# Substitutions in a minibinder against a Methanimicrococcus oxidase-like protein

An isoleucine on a target strand, offering both a greasy side chain and backbone hydrogen-bonding groups, marks this site on the pyridoxamine 5'-phosphate oxidase-like domain-containing protein from Methanimicrococcus. The structures and binding effects described here may be plausible, but all are computed and none is measured.

Target sequence: MEYLPDYTRILKQGGIIALATSVNDKPNVRIVNYCCDETNPSVLYFATGFDSGKISELEENESAAFTTIPKSHDDTPHVRAYNASVCKSELFLNDVKDLFLAHSPGLAETFEMIGDSLSVYEIHVKDADVIVDMLEIGKVSFN

Starting 93-residue binder: GIEINYLDGDVAVSMELDTAEQAQQILDVIEEFVNENPDDIEGVKVFSKINEEKGKIVILVIVLFKPDSPIQAELQTQLTDLLQKKDEEIESQ

Here is the predicted structure of the unmutated complex.
Amino acid sequence: MEYLPDYTRILKQGGIIALATSVNDKPNVRIVNYCCDETNPSVLYFATGFDSGKISELEENESAAFTTIPKSHDDTPHVRAYNASVCKSELFLNDVKDLFLAHSPGLAETFEMIGDSLSVYEIHVKDADVIVDMLEIGKVSFN
Amino acid sequence: GIEINYLDGDVAVSMELDTAEQAQQILDVIEEFVNENPDDIEGVKVFSKINEEKGKIVILVIVLFKPDSPIQAELQTQLTDLLQKKDEEIESQ
């Protein structure tokens, strides 16, 4: 897949996404910290724990989309996953903690203090646009 | 200083500050923000510990947004900006 290296690099360098979900045709968008394992690039992880409404929304409709959020206004590379699904992970936070901290080192104290109360969710990407710069846009697809 | 993270749309603010007065300045910003947005914020959770290696107090505040808030992402960024400004003011004191 021609743009898989760019997709993987952009996800590895980021740490937050705007995640879009919906229930009964009503969309919801929020910012989440994520992480990704380079050896399994179609799967992103995020953590949640305090919101019964957001968890209920995910259980009713797995369909999702996201965009990575650039670090600055002049940071052009990003990934837009326009066909994805969300499910609860069988992994615990400790299984992916080092991945999260590689993406977002500032999570260390949060995870130490409340990590036992957090559940891990997976985003499974099927189709995404890869924006390498203003002149180079590609696509990735996973089965 | 402070660290700001997002737990599925909620805002996690961790602070490791030299004095209770500095911590209170950050907490006051959060309290004012919460009071100004009652229709969008479900509540706040506060946790604390002592970092024995540095001899500092660590405080973690979780600002919980209502799941159906249509401006959740906007409020996440507004709170982030307010906290970063206050942290810069504290560092300049």
């Amino acid at each position: 897949m021609e743009y898989l290296p760019d997709y993987t690099r952009i996800l590895k360098q980021g740490g937050i996404i705007a995640l879009a979900t919906s229930v009964n045709d009503k969309p919801n968008v929020r910012i989440v910290n994520y992480c990704c394992d380079e050896t399994n690039p179609s799967v992103l992880y995020f953590a949640t724990g305090f919101d019964s409404g957001k968890i209920s929304e995910l259980e009713e409709n797995e369909s999702a989309a996201f965009t990575t959020i650039p670090k600055s206004h002049d940071d052009t590379p990003h990934v837009r996953a326009y066909n994805a699904s969300v499910c609860k992970s069988e992994l615990f936070l400790n299984d992916v903690k080092d991945l999260f901290l590689a993406h977002s080192p500032g999570l260390a104290e949060t995870f130490e203090m409340i990590g036992d109360s957090l559940s891990v969710y997976e985003i499974h990407v099927k189709d995404a646009d890869v924006i390498v710069d203003m002149l180079e846009i590609g696509k990735v697809s996973f089965n | 200083g402070i660290e700001i993270n997002y737990l599925d749309g909620d805002v996690a603010v961790s602070m490791e500050l030299d004095t209770a007065e500095q911590a209170q300045q950050i907490l006051d910003v959060i309290e004012e923000f919460v009071n100004e947005n009652p229709d969008d914020i479900e509540g706040v959770k506060v946790f604390s510990k002592i970092n024995e290696e540095k001899g500092k107090i660590v405080i973690l505040v979780i600002v919980l947004f209502k799941p159906d808030s249509p401006i959740q992402a906007e409020l996440q960024t507004q709170l982030t900006d307010l906290l970063q400004k206050k942290d810069e003011e504290i560092e300049s004191q």

The binder's first strand, the following loop and its second helix meet the target strand around that residue, Ile31. Its third and fourth strands face target Phe50 and the helical stretch from Glu109 to Ile114. Each candidate makes one substitution in the incumbent, the best design so far, and is compared with it.

## 1. Gln76 to Ile

Binder Gln76, in the second helix, lies against target Ile31 and hydrogen-bonds to its backbone. With isoleucine here, predicted affinity is lower. The new side chain makes no lasting target contact, and the missing hydrogen bond is a likely cause.

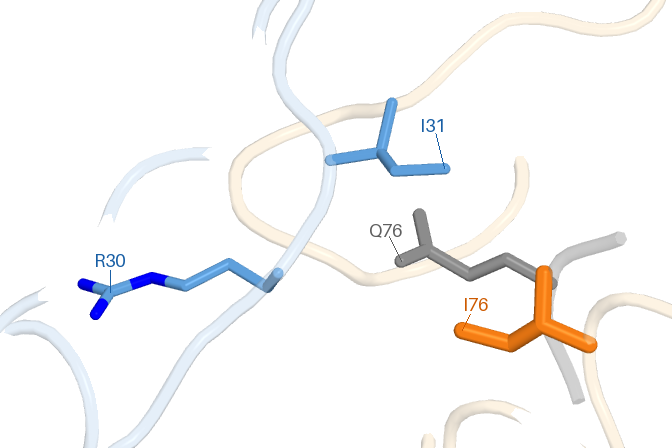
Gln76 to Ile near target Arg30 and Ile31, with the old side chain gray, the new one orange and target residues blue. These views use one predicted model apiece and draw its polar contacts as dashes; only those that persist from model to model count as bonds in the text.

## 2. Leu60 to Trp

On the fourth strand, binder Leu60 nestles against target Thr110, Met113 and Ile114. Tryptophan is predicted to impair binding severely. No reliable binding arrangement emerges, perhaps because the indole is too large for this space.

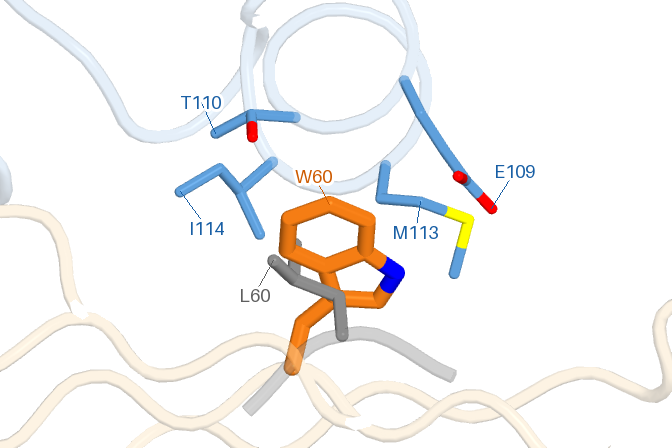
Leu60 to Trp beside target Thr110, Met113 and Ile114.

## 3. Ala12 to Glu

Binder Ala12, on the second strand, only grazes target Thr110. Glutamate is predicted to be harmless, though no improvement. It too remains peripheral. Binder Leu7 gains contact with target Leu107 and Phe111 while binder Asp8 loses its salt bridge to target Arg30, shifts that may offset each other.

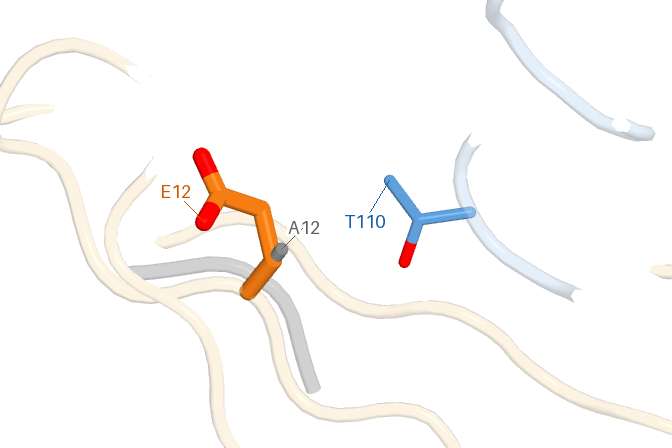
Ala12 to Glu near target Thr110.

## 4. Thr77 to Ile

Binder Thr77, in the second helix, just brushes target Ile31. The isoleucine candidate is a better predicted binder and becomes the incumbent. Ile77 settles against Ile31, suggesting that a larger, nonpolar side chain better covers this hydrophobic spot.

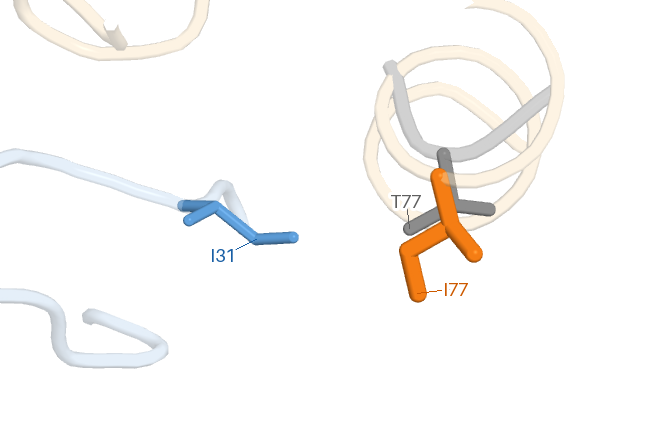
Thr77 to Ile beside target Ile31.

## 5. Val58 to Leu

Binder Val58, on the fourth strand, rests against target Glu109. Leucine is inferior by the score. It also reaches target Met113, but binder Lys49 loses that contact and binder Glu16 comes near the like-charged Glu109. The extra length may disturb its neighbours.

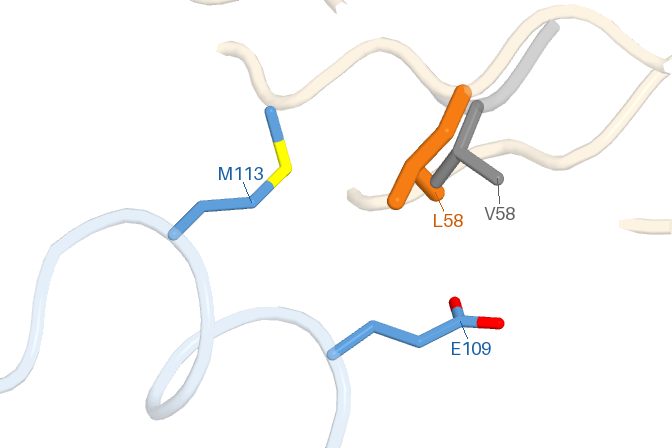
Val58 to Leu beside target Glu109 and Met113.

## 6. Asn5 to His

In the incumbent, first-strand Asn5 touches target Leu107 and hydrogen-bonds to the backbone of target Gly106. Histidine leaves predicted affinity about the same. It lies against target Asn33, Gly106 and Leu107, and this broader contact may compensate for the lost hydrogen bond.

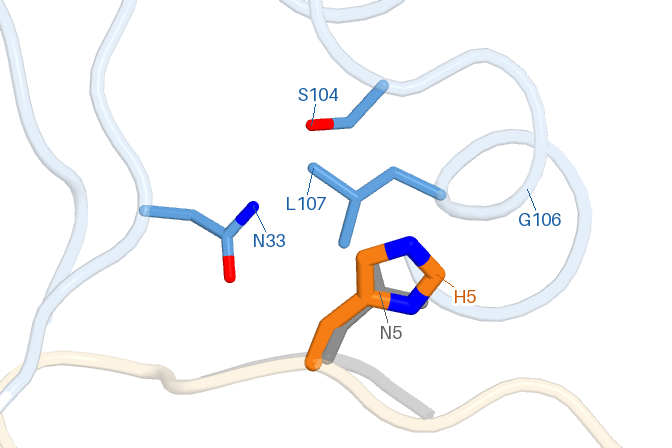
Asn5 to His among target Asn33, Gly106 and Leu107.

## 7. Ala73 to Leu

Binder Ala73, in the second helix, contacts target Ile31. Leucine is predicted to be harmful. It still touches Ile31, but binder Gln76 and Ile77 no longer rest against that residue, so the added bulk probably displaces them.

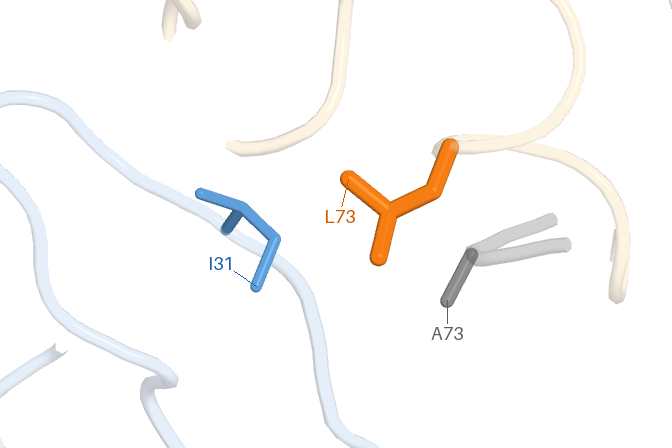
Ala73 to Leu near target Ile31, with the old binder superimposed on the new pose.

## 8. Leu60 to Gly

Glycine removes the binder side chain that meets target Thr110, Met113 and Ile114. This candidate is a far poorer predicted binder. Its placement on the target is uncertain; plausibly, glycine both leaves a hydrophobic gap and loosens the strand.

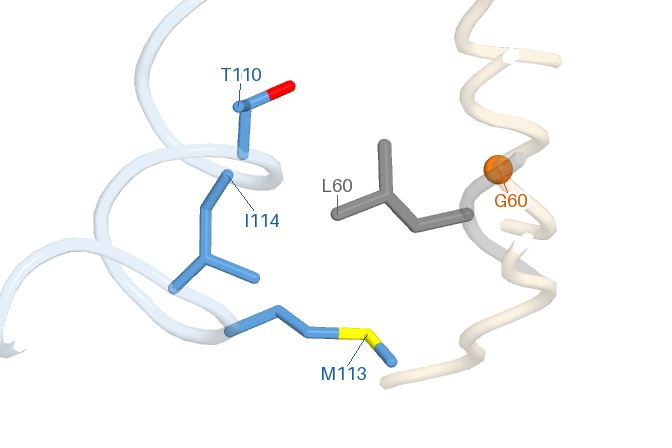
Leu60 to Gly beside target Thr110, Met113 and Ile114.

## 9. Lys49 to Leu

Binder Lys49, on the third strand, forms salt bridges with target Glu109 and Glu112 and leans on Met113. With leucine, the score is essentially unchanged, and the incumbent stays. Only the Met113 contact survives, suggesting that the salt bridges add little or that nonpolar contact replaces them.

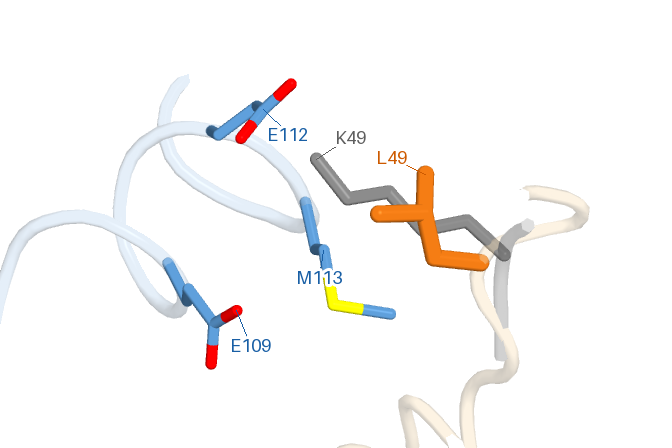
Lys49 to Leu near target Glu109, Glu112 and Met113.

## 10. Gln76 to Trp

Tryptophan replaces the binder glutamine that hydrogen-bonds to the backbone of target Ile31. Predicted affinity is much lower. The ring touches target Arg30 and Ile31 without making that bond, while binder Ala73 and Ile77 lose Ile31. Crowding may compound the loss of the polar anchor.

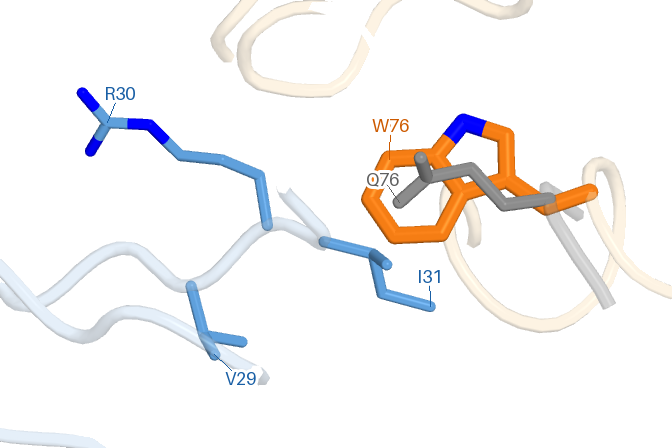
Gln76 to Trp beside target Arg30 and Ile31.

## 11. Tyr6 to Phe

Binder Tyr6, on the first strand, sits against target Ile16, Ile31 and Val32, with its backbone hydrogen-bonded to Asn33. Phenylalanine is predicted to improve binding and is carried forward alongside Ile77. It keeps all these contacts, while binder Ala73 shifts from target Ile31 to Val29. The hydrophobic surroundings probably suit a ring without a hydroxyl.

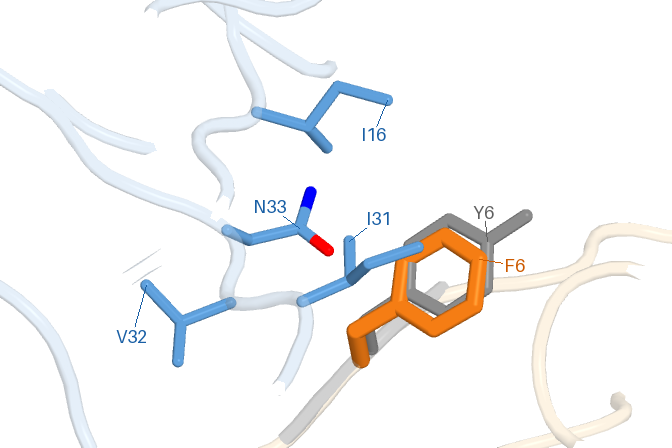
Tyr6 to Phe among target Ile16, Ile31, Val32 and Asn33.

## 12. Gln72 to Arg

Binder Gln72, in the second helix, lies along target Arg30. Arginine makes a poorer predicted binder. The contact persists but now brings positive charges together, so repulsion is the likely cost.

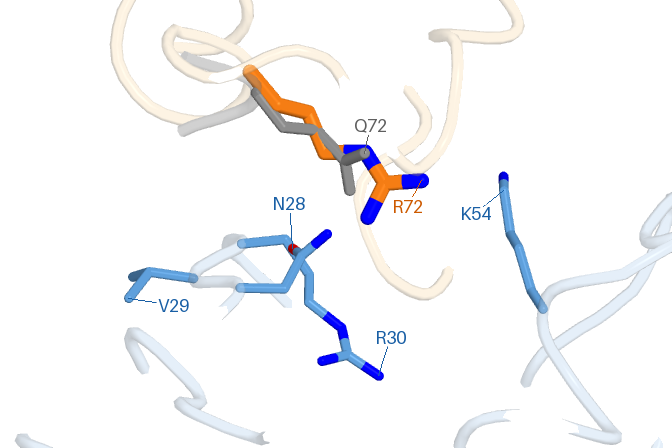
Gln72 to Arg near target Val29 and Arg30.

## 13. Gln76 to Leu

Leucine resembles binder Gln76 in size but lacks the amide that bonds to the backbone of target Ile31. The candidate is markedly inferior by the score. Leu76 hardly reaches Ile31, and binder Gln72, Ala73 and Ile77 lose their target contacts. As with isoleucine and tryptophan, the hydrogen bond is absent, suggesting that it helps seat the helix.

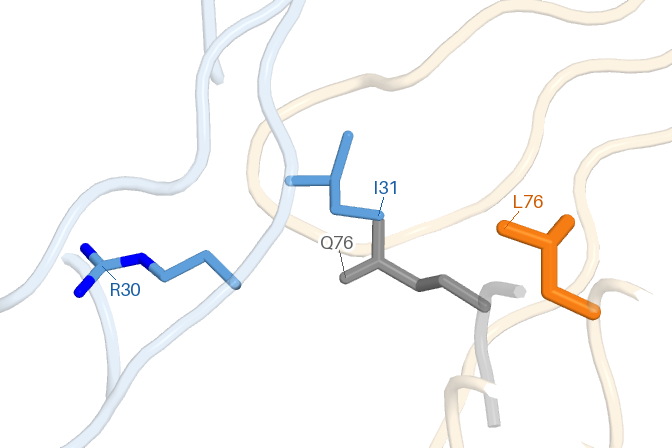
Gln76 to Leu near target Arg30 and Ile31.

## 14. Lys45 to Asn

Binder Lys45, on the third strand, lies against target Phe50. Asparagine is predicted to be very harmful. It scarcely reaches the ring, and binder Phe6 also loses target Ile16. Lysine's long aliphatic stem probably supplies cover that a short amide cannot.

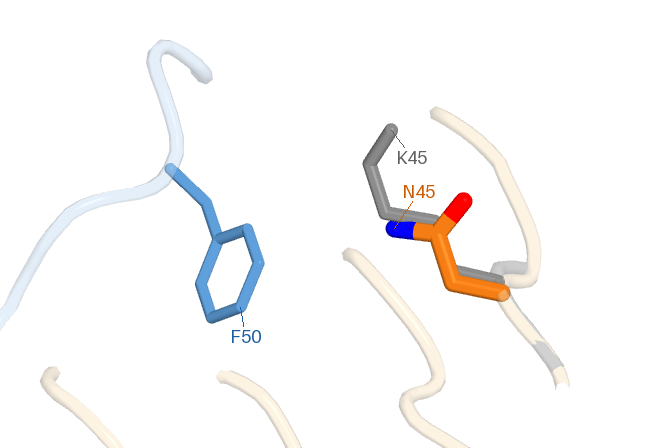
Lys45 to Asn beside target Phe50.

## 15. Gln72 to Ile

Isoleucine replaces the binder glutamine that contacts target Arg30. The candidate is superior by the score and becomes the incumbent, retaining Phe6 and Ile77. Ile72 keeps the contact, and binder Ser69 gains a backbone-mediated hydrogen bond with target Asn28. An uncharged hydrocarbon may suit the stem of Arg30 while avoiding the repulsion inferred for arginine.

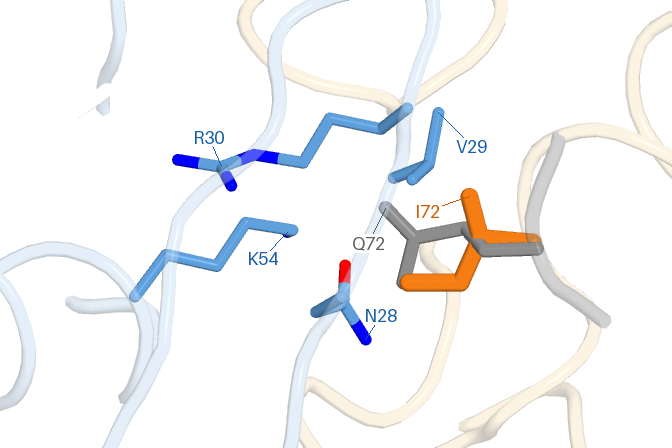
Gln72 to Ile near target Asn28, Val29 and Arg30.

## 16. Leu60 to Glu

Glutamate places a charge where binder Leu60 meets target Thr110, Met113 and Ile114. The substitution is predicted to impair binding. Glu60 hydrogen-bonds to Thr110 and still touches Met113, but loses Ile114. Taken with tryptophan and glycine, this suggests a preference for a medium-sized nonpolar residue.

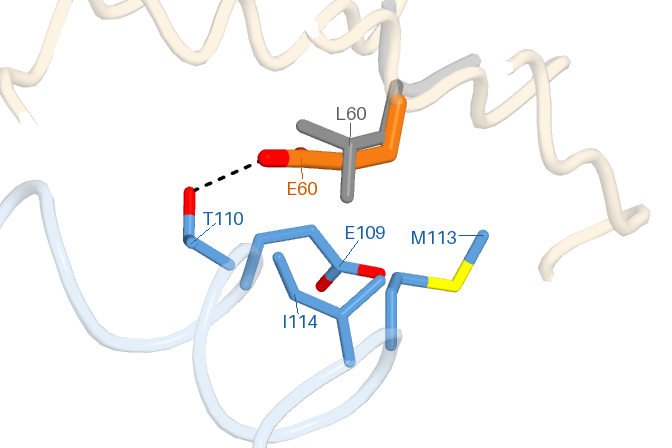
Leu60 to Glu beside target Thr110, Met113 and Ile114.

## 17. Leu75 to Lys

Binder Leu75, in the second helix, has no persistent target contact. Lysine is predicted to be neutral and is not retained. It also stays clear of the target, which probably explains the indifference.

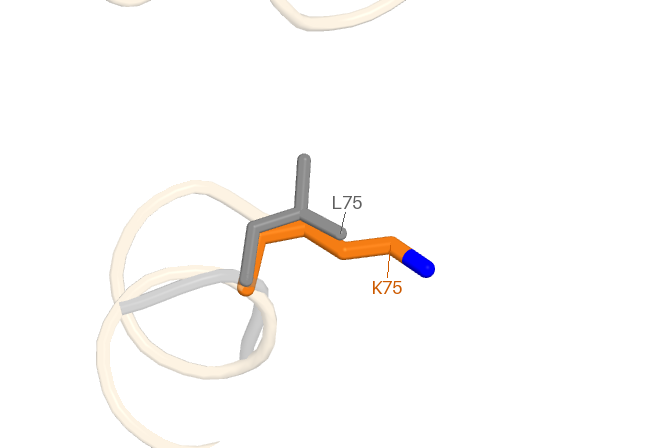
Leu75 to Lys, with no target residue close enough to draw.

## 18. Leu17 to Tyr

Binder Leu17 occupies a loop and makes no regular contact with the target. With tyrosine, predicted affinity is about the same, and the incumbent stands. The ring finds no target partner either.

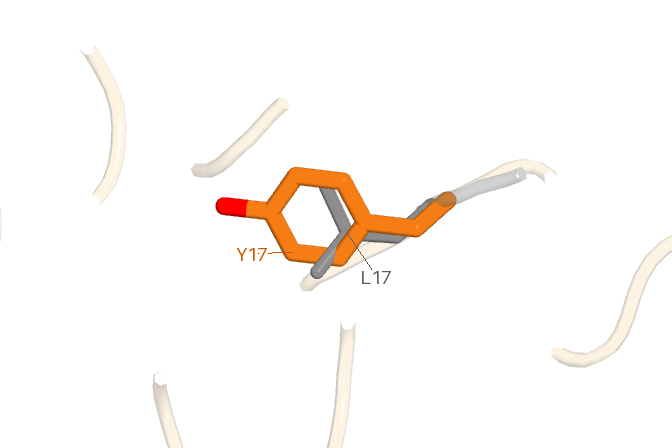
Leu17 to Tyr, with no target residue within drawing range.

## The final design and the target's preferences

The best design is candidate 15, combining Tyr6 to Phe, Gln72 to Ile and Thr77 to Ile. It is a far better predicted binder than the starting design, and its interface is modelled with confidence.

Final sequence: GIEINFLDGDVAVSMELDTAEQAQQILDVIEEFVNENPDDIEGVKVFSKINEEKGKIVILVIVLFKPDSPIIAELQIQLTDLLQKKDEEIESQ

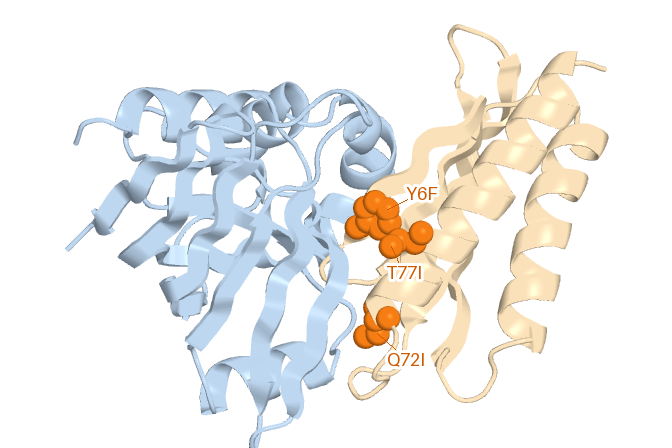
The final complex, with the target pale blue, the binder pale orange and side chains that differ from the start as orange spheres.

Around target Ile31, the predictions favor nonpolar cover with a polar anchor: phenylalanine at binder position 6, isoleucine at 77, small alanine at 73, and glutamine at 76 to bond with the backbone. Beside target Arg30, they favor isoleucine at binder position 72. Binder Asp8 and Asp10 also form salt bridges with target Arg30 and Lys54, respectively, although neither is varied here.

On the binder's sheet, they favor leucine at 60 against target Thr110, Met113 and Ile114, compact valine at 58, and a long side chain such as lysine at 45 against target Phe50. Binder positions 5, 12, 17, 49 and 75 tolerate the substitutions tried.

The predictions argue against extra bulk at binder positions 58, 60 and 73, glycine or glutamate at 60, shortening Lys45 to asparagine, positive charge at 72, and trading the Gln76 amide for a hydrophobic side chain.